# Tuning a helical minibinder against a DUF5067 protein

The target is a DUF5067 domain-containing protein from Lactobacillaceae, and the chain used here may be only one domain of it.

Target sequence: MNQSIKIGTALSLLLLLSGCGASNQKAAQSSSSQHTSQTAKKISNTNRSRRRQSSHSQSQAKTATFANSQFTINQVTYKLTGTEVTASATANRNLFVIYYTVSNQQSKAIVPADLWESSVSAKQDGKTLGTGNLAFTTNQTKDNNLLNHTVMPVKAGKSVTGLATFEPKNLDPVTVSFKDTNGQLVHTSHYNLNEH

The site mixes short helical stretches with loops, offering both hydrophobic and polar side chains. Against it lies a 91-residue minibinder, making contact through two helices.

Starting binder: MTLEELKLKVFQLLMALPLIIWRKTMRAINKILGYIEDNIGTKSAEEIIEFAEKTIDELLDKIEEAIKETLRSIKIVIEQYRREKAESGEE

Predicted complex (target, then binder):
């Protein structure tokens, strides 16, 4: 009974979502939302297709840039503020941490960890690294709090401090790649893990 | 390694797990809420529920893997303790 409560809680959330949404909203939703849809499509910043066409003549029309330790992608800027090597939650492993301040200039909220993981990757010895997880020790309370910020929405025009992680297999150098929304490489940074 | 050090390492591994699960859950919830915000005016309820079901299925897979990784780490730490006790002649 008690061992199944932890897993059952996650499953209960799933069942509530599935059961509540199935039957009642279909007819009311479609008839009333048509007018609301048209109004919502007048969003002040949805002319991106027009902007894409106006940038056809530019060889530098990238959806992302990297300069001065700042990675900007789709109007979101990660200002990189430092790095650290610390303990992983996986036994006998380390974590490479990149600290940042993320500022959201989009008109919608963003989740920093999701945008980061879709745009930034790392390699060590030719192998792509996973993100790993932070250890739970007293000297990592601040880092765990910063990581928690990154899984919550950052509203339009707001900034938060956070971090991202990669889990190296050893202390050999790590190469971090920053990409645009099309997967094109924008910048590569090289880190020596022994300097920490 | 003493028995108390083993217990502390296992405690730390187990306590990391709720944080890992919480972060993965928040990301899944925010993906679903973002999808609703973007699509409520153009998608049917069935399409929205289908996205939520897929996202939750992915969440459950990630939770299972996190639990398995935590248990592997606990096993490694226990085996380290037992090896050290066998080498020292302690029981």

All structures and binding outcomes here are computed, not measured. Each variant is compared with the reference, the best design up to that point, which is initially the starting binder.

## 1. Gln12→Met + Ile20→Lys + Glu69→Ser

On binder helix 1, Gln12 grazes the target's Phe136 and Thr137, and Ile20 rests against its Asn133. On helix 2, Glu69 hydrogen-bonds to target Thr90. The combination is predicted to be severely damaging, and no reliable pose emerges. A charge replacing the hydrophobic Ile20 is a plausible cause, but the mutations cannot be separated.

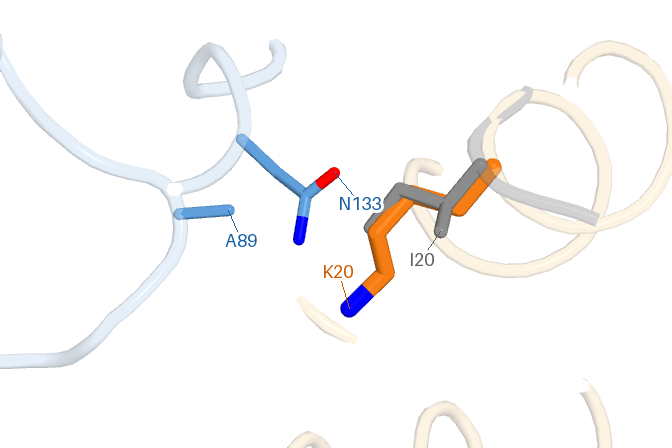
Ile20→Lys, laid onto the reference pose near target Ala89 and Asn133, with the old side chain gray, the new one orange and target residues blue. Only one of the repeated predictions is pictured each time, with dashes for its possible hydrogen bonds; only those that persist from model to model count as bonds in the text.

## 2. Met26→Asp

Met26, on binder helix 1, lies against the target's Val151 and Met152. Aspartate here is predicted to be damaging. The binder shifts, and the shorter side chain reaches only Val151. This hydrophobic patch probably offers little compensation for stripping water from a carboxylate.

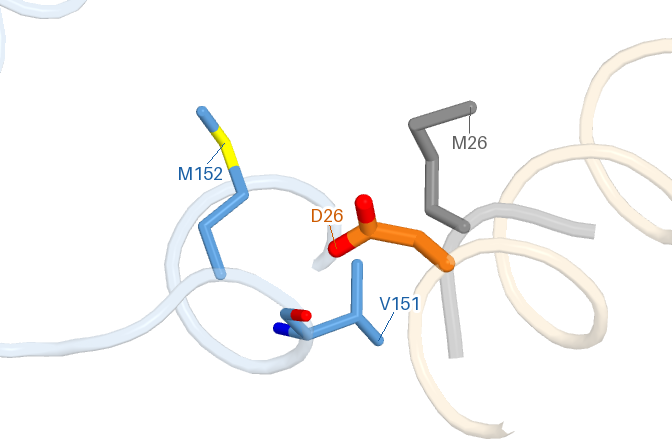
Met26→Asp beside target Val151 and Met152.

## 3. Ile49→Leu

Ile49, on binder helix 2, has no persistent contact with the target. The swap is predicted to be tolerated, with no gain, so the reference stays. Although the pose moves, leucine also remains off the interface, where such a conservative change would be expected to matter little.

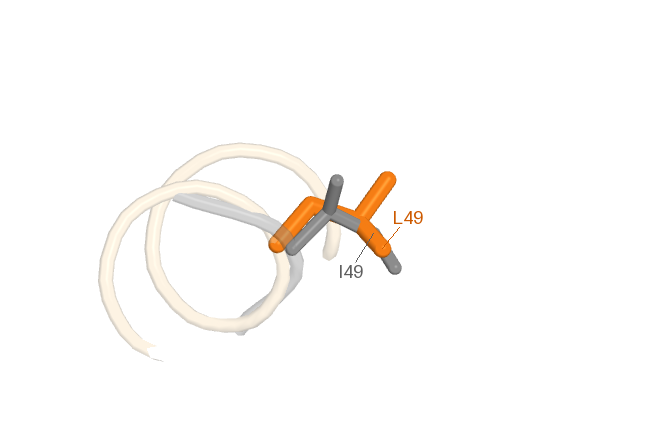
Ile49→Leu, with the old binder laid onto the new pose and no target residue close enough to draw.

## 4. Glu53→Phe

Glu53 also sits on binder helix 2 without a steady target partner. Phenylalanine is predicted to be tolerated. The ring finds no lasting contact either, and although the binder repositions and its Asp57 forms a salt bridge with target Lys6, this brings no net benefit.

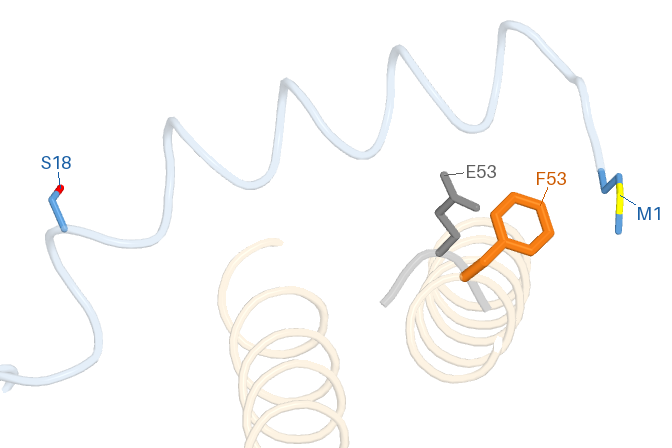
Glu53→Phe with target Met1 and Ser18.

## 5. Ala16→Val + Arg23→Thr + Ser73→Val

Binder Ala16 brushes the target's Ala89, Leu134 and Phe136. Arg23 hydrogen-bonds to target Asn144, including its backbone, and to Asn148, while lying along Leu147 and Val151. Ser73 sits against target Ala91 and hydrogen-bonds to its backbone.

Together, the mutations are predicted to be severely damaging, leaving no dependable model of the complex. Threonine lacks arginine's reach, valine lacks serine's hydroxyl, and both newcomers are β-branched residues that helices accommodate less readily. Any of these factors could contribute.

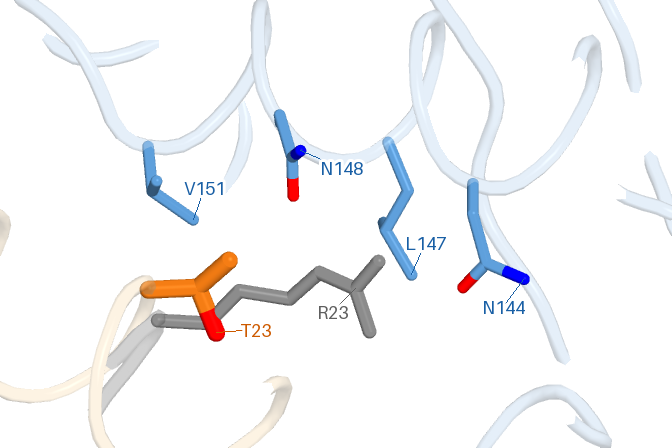
Arg23→Thr, laid onto the reference pose among target Asn144, Leu147, Asn148 and Val151.

## 6. Asn30→His + Gly41→Ile + Ile76→Phe

Asn30, on binder helix 1, touches the target's Val111 and Pro153 and hydrogen-bonds to the backbone of its Val151. Gly41 makes no steady contact, and Ile76, on helix 2, meets target Ala91. This set is predicted to be advantageous and becomes the reference.

In the adjusted pose, His30 keeps only Pro153, Phe76 reaches target Asn92 as well as Ala91, and Ile41 stays off the interface. Rings often sit well against proline, and replacing glycine may steady the helix, but no single mutation can take the credit.

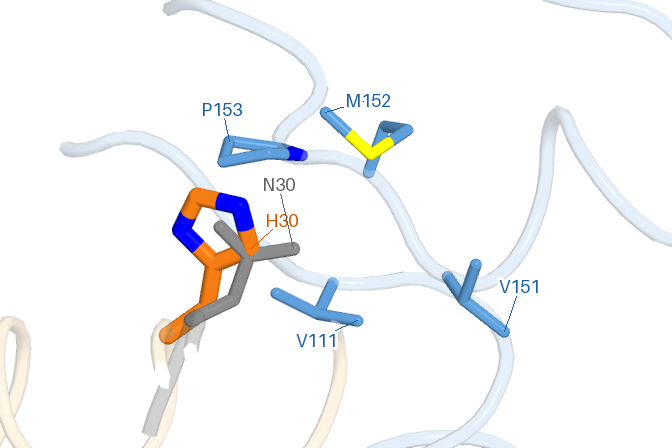
Asn30→His beside target Val111, Val151, Met152 and Pro153.

## 7. Leu13→Phe

The binder's Leu13, on helix 1, only skims target Ala89. Phenylalanine is predicted to be advantageous, and it is carried forward into the new reference. The pose shifts, and the ring settles against both Ala89 and Ala91. Their small side chains probably leave room for a broad, flat group to cover surface that leucine hardly reaches.

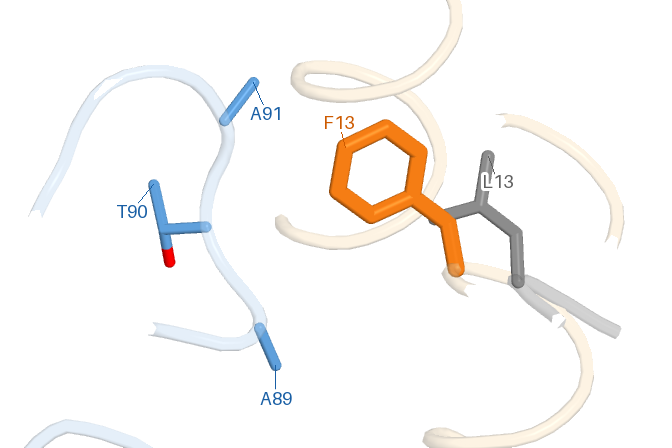
Leu13→Phe at the target loop of Ala89, Thr90 and Ala91.

## 8. Ile56→Leu + Glu58→Gln + Glu64→Gln

None of these residues on binder helix 2 consistently touches the target. The trio is predicted to be tolerated and is not retained. The pose changes, but the replacements gain no partners, suggesting that the two negative charges contribute little to recognition.

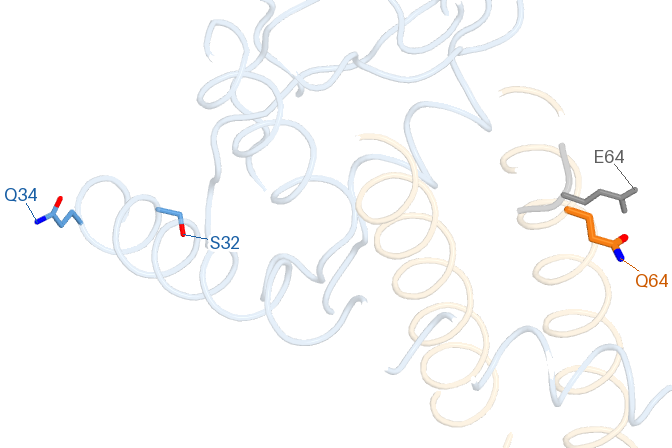
Glu64→Gln with target Ser32 and Gln34.

## 9. Arg23→Ser + Arg27→Tyr + Glu64→Met

Binder Arg23 holds its network around target Asn144 and Asn148. One turn along, Arg27 forms salt bridges with the target's Asp114 and Glu117 and leans on its Ala113 and Val151. Glu64 has no steady partner. The prediction is that this combination is damaging.

Ser23 keeps only a hydrogen bond to Asn148, and Met64 stays free. Tyr27 packs broadly and hydrogen-bonds to both acids but cannot balance their charge. Binder His30 gains target Met152, while Trp22 loses Asn148 and Val151, and Glu69 loses its bond to Thr90. Removing the arginines is the likely cost, though their shares are unknown.

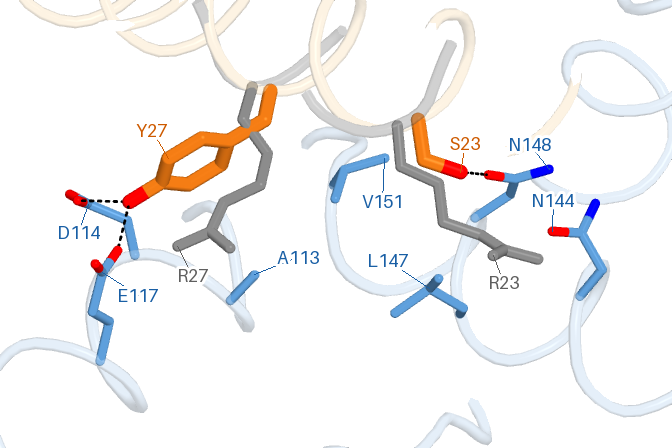
Arg27→Tyr and Arg23→Ser with target Ala113, Asp114, Glu117, Asn144, Leu147, Asn148 and Val151.

## 10. Phe13→Leu + Pro18→Ala + His30→Asn

Binder Phe13 covers target Ala89 and Ala91, His30 touches target Pro153, and Pro18 has no regular contact. Restoring the two starting residues while removing the proline is predicted to be damaging.

Asn30 recovers its original contacts and Ala18 grazes target Leu14, but the binder's Leu13 again only skims Ala89. As the pose shifts, binder Glu69 and Ser73 also lose packing against the same target loop. Losing Phe13 could explain this, given variant 7, although the other mutations may contribute.

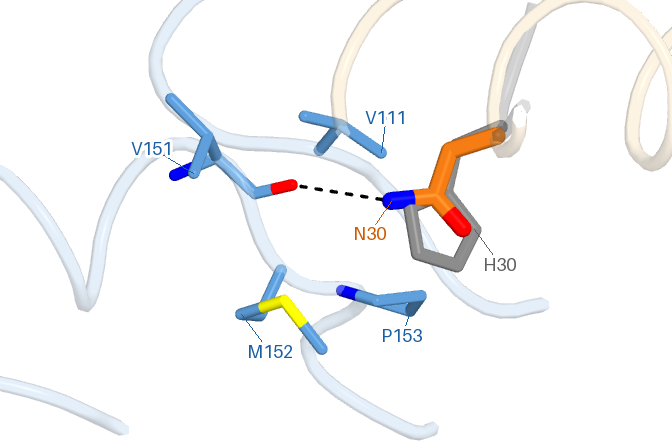
His30→Asn, with the old binder laid onto the new pose, beside target Val111, Val151, Met152 and Pro153.

## 11. Phe76→Ile

Binder Phe76 spans the target's Ala91 and Asn92. A return to isoleucine is predicted to be tolerated, and the reference keeps phenylalanine. Ile76 touches only Ala91 in the altered pose, so the Asn92 contact appears dispensable. That casts doubt on Phe76 as the source of the gain in variant 6.

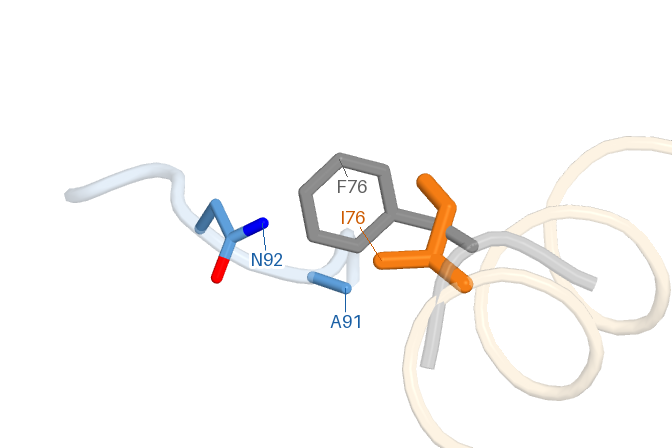
Phe76→Ile beside target Ala91 and Asn92.

## 12. Leu60→Met

In the reference, Leu60 on binder helix 2 rests against the target's Lys6 and Ala10. Methionine is predicted to be tolerated, without improvement. The binder moves and Met60 merely brushes Lys6, which suggests that this patch carries little of the interface.

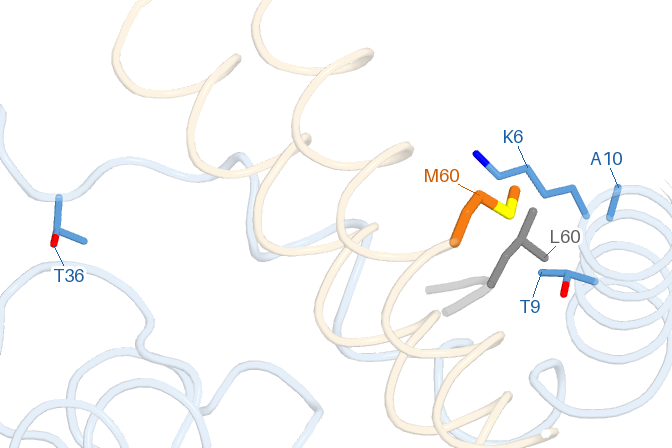
Leu60→Met with target Lys6, Thr9, Ala10 and Thr36.

## 13. Asp38→Glu + Glu64→Arg + Phe76→Trp

Binder Asp38 pairs with target Lys108, Glu64 is unpartnered, and Phe76 contacts target Ala91 and Asn92. Taken together, these mutations are predicted to be tolerated, leaving the reference unchanged.

Glu38 preserves the salt bridge, Trp76 keeps the same neighbors, and Arg64 makes no steady contact. The shifted pose separates binder Leu19 from target Asn144 and binder Thr25 from target Leu14. Conserving the charge at 38 and the ring at 76 probably limits the disruption.

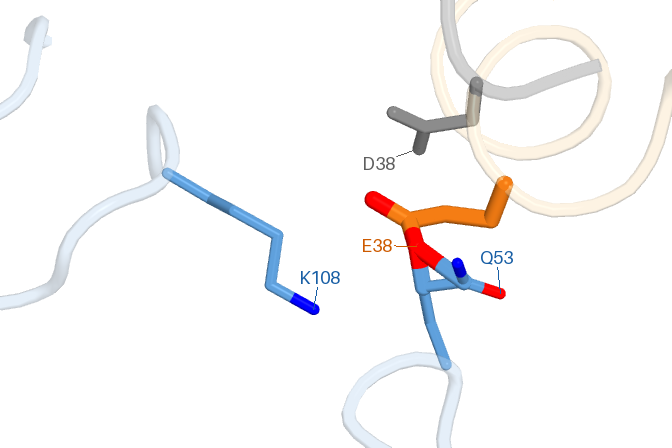
Asp38→Glu with target Gln53 and Lys108.

## 14. Gln12→Leu

Binder Gln12 makes glancing contact with target Phe136 and Thr137. Leucine is predicted to be tolerated but no better. After a change in pose, both Leu12 and binder Ala16 pack against Phe136. The hydrophobic match looks sensible, and the contacts do not explain why it yields no gain.

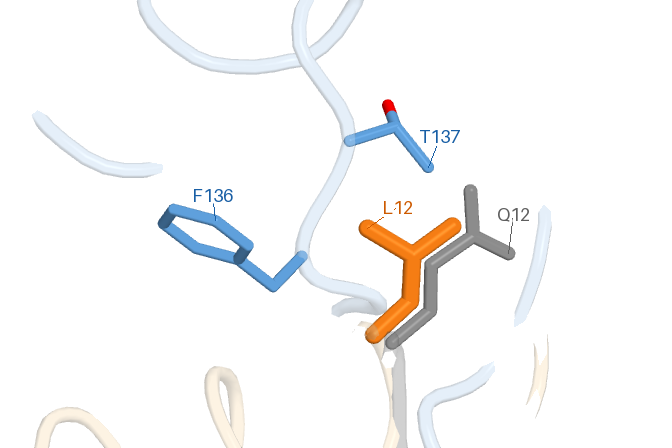
Gln12→Leu beside target Phe136 and Thr137.

## 15. Met15→Asp + His30→Phe + Glu64→His

Binder Met15 lies on target Phe136, His30 meets target Pro153, and Glu64 has no stable contact. This variant is predicted to be damaging.

Asp15 scarcely reaches Phe136, Phe30 adds target Met152, and His64 remains free. The pose shifts, and binder Thr25 loses target Leu14. Trading methionine for a short, charged group beside an aromatic ring is the likeliest problem, though it is not tested alone.

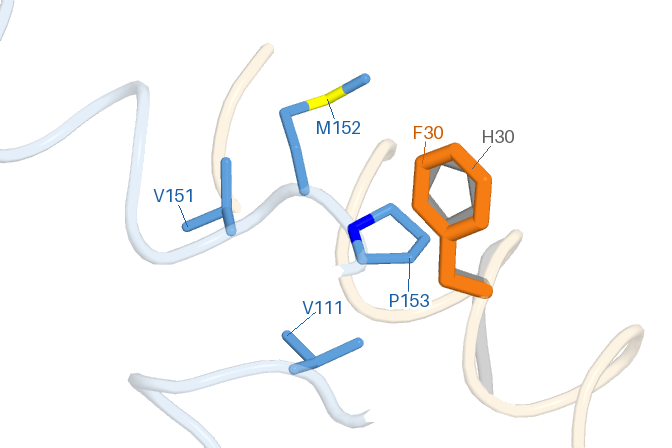
His30→Phe, with the old binder laid onto the new pose, beside target Val111, Val151, Met152 and Pro153.

## 16. Glu69→Met

Binder Glu69 both touches and hydrogen-bonds to target Thr90. Its replacement by methionine is predicted to be tolerated, and is not kept. The pose adjusts, with Met69 maintaining the packing alone. The hydrogen bond therefore seems optional, at least when a long side chain remains.

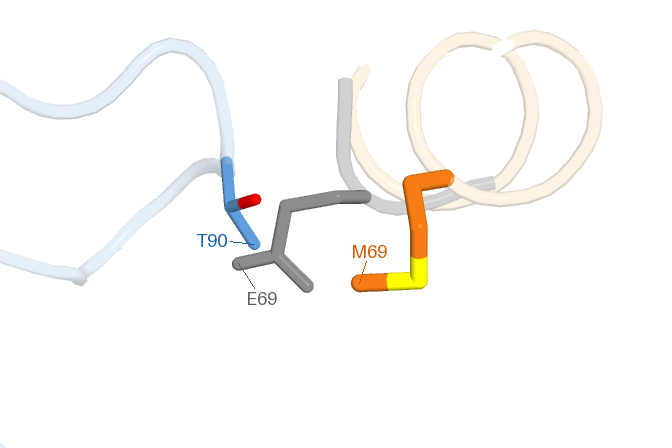
Glu69→Met beside target Thr90.

## 17. Leu59→Phe

Leu59, on binder helix 2, does not steadily engage the target. Phenylalanine here is predicted to be tolerated, with no advantage. The binder shifts and the ring reaches the target's Leu13, but as with position 60, contact in this region seems to count for little.

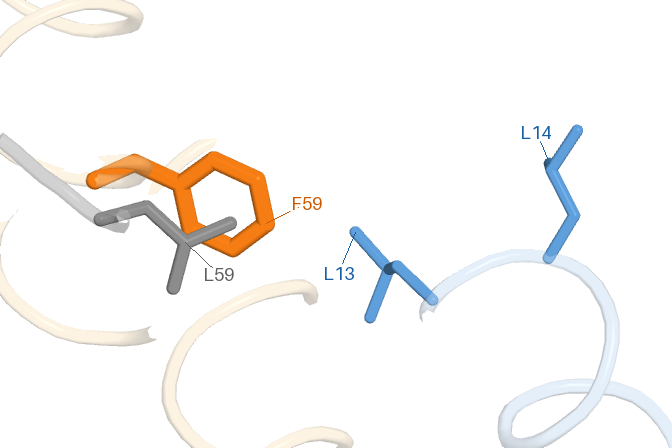
Leu59→Phe with target Leu13 and Leu14.

## 18. Arg27→Asn + His30→Tyr + Asp57→Asn

Binder Arg27 bridges target Asp114 and Glu117 while touching Ala113 and Val151. His30 rests on target Pro153, and Asp57 has no consistent partner. The three mutations are predicted to be severely damaging.

Asn27 manages only a hydrogen bond to Asp114, Tyr30 contacts target Met152 and Pro153, and Asn57 stays unpartnered. In the displaced pose, binder Trp22 loses Val151, and Met26 loses both Val151 and Met152. Losing Arg27 probably loosens this whole region, although the bulkier Tyr30 could also push it apart.

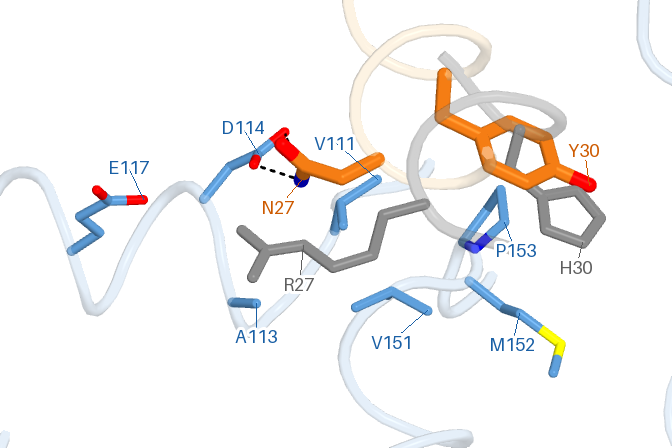
His30→Tyr and Arg27→Asn with target Val111, Ala113, Asp114, Glu117, Val151, Met152 and Pro153.

## What this target wants from a binder

The best design overall is variant 7, carrying Leu13→Phe + Asn30→His + Gly41→Ile + Ile76→Phe. It is predicted to be far better than the starting binder, with a confidently modelled interface.

Final binder: MTLEELKLKVFQFLMALPLIIWRKTMRAIHKILGYIEDNIITKSAEEIIEFAEKTIDELLDKIEEAIKETLRSIKFVIEQYRREKAESGEE

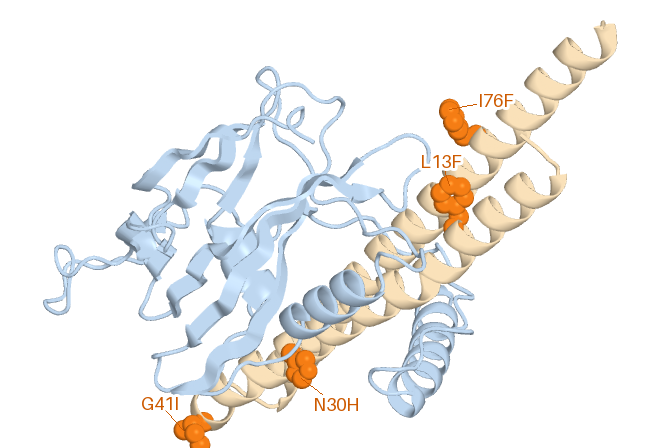
The final complex, with the target pale blue, the binder pale orange and side chains that differ from the start as orange spheres.

The predictions favor an interface carried mainly by binder helix 1, with phenylalanine at 13 over the target's Ala89 and Ala91 and a long hydrophobic side chain at 26 against its Val151 and Met152. Single mutations support both choices. Combined mutations suggest keeping Met15 on target Phe136, Arg23 at target Asn144 and Asn148, and Arg27 at target Asp114 and Glu117. Binder Leu19 and Trp22 add hydrophobic packing but are never varied, and the individual value of His30 and Ile41 remains unresolved.

Binder helix 2 appears more permissive, accepting isoleucine or phenylalanine at 76 and methionine at 60 or 69. The predictions argue against aspartate at 26 and, less directly, against charge at 15 or 20 and the loss of either arginine. Extra contacts with the target's N-terminal helix bring no predicted gain, so the priority is to cover its Ala89–Ala91 loop while preserving the hydrophobic and polar contacts around its Val151.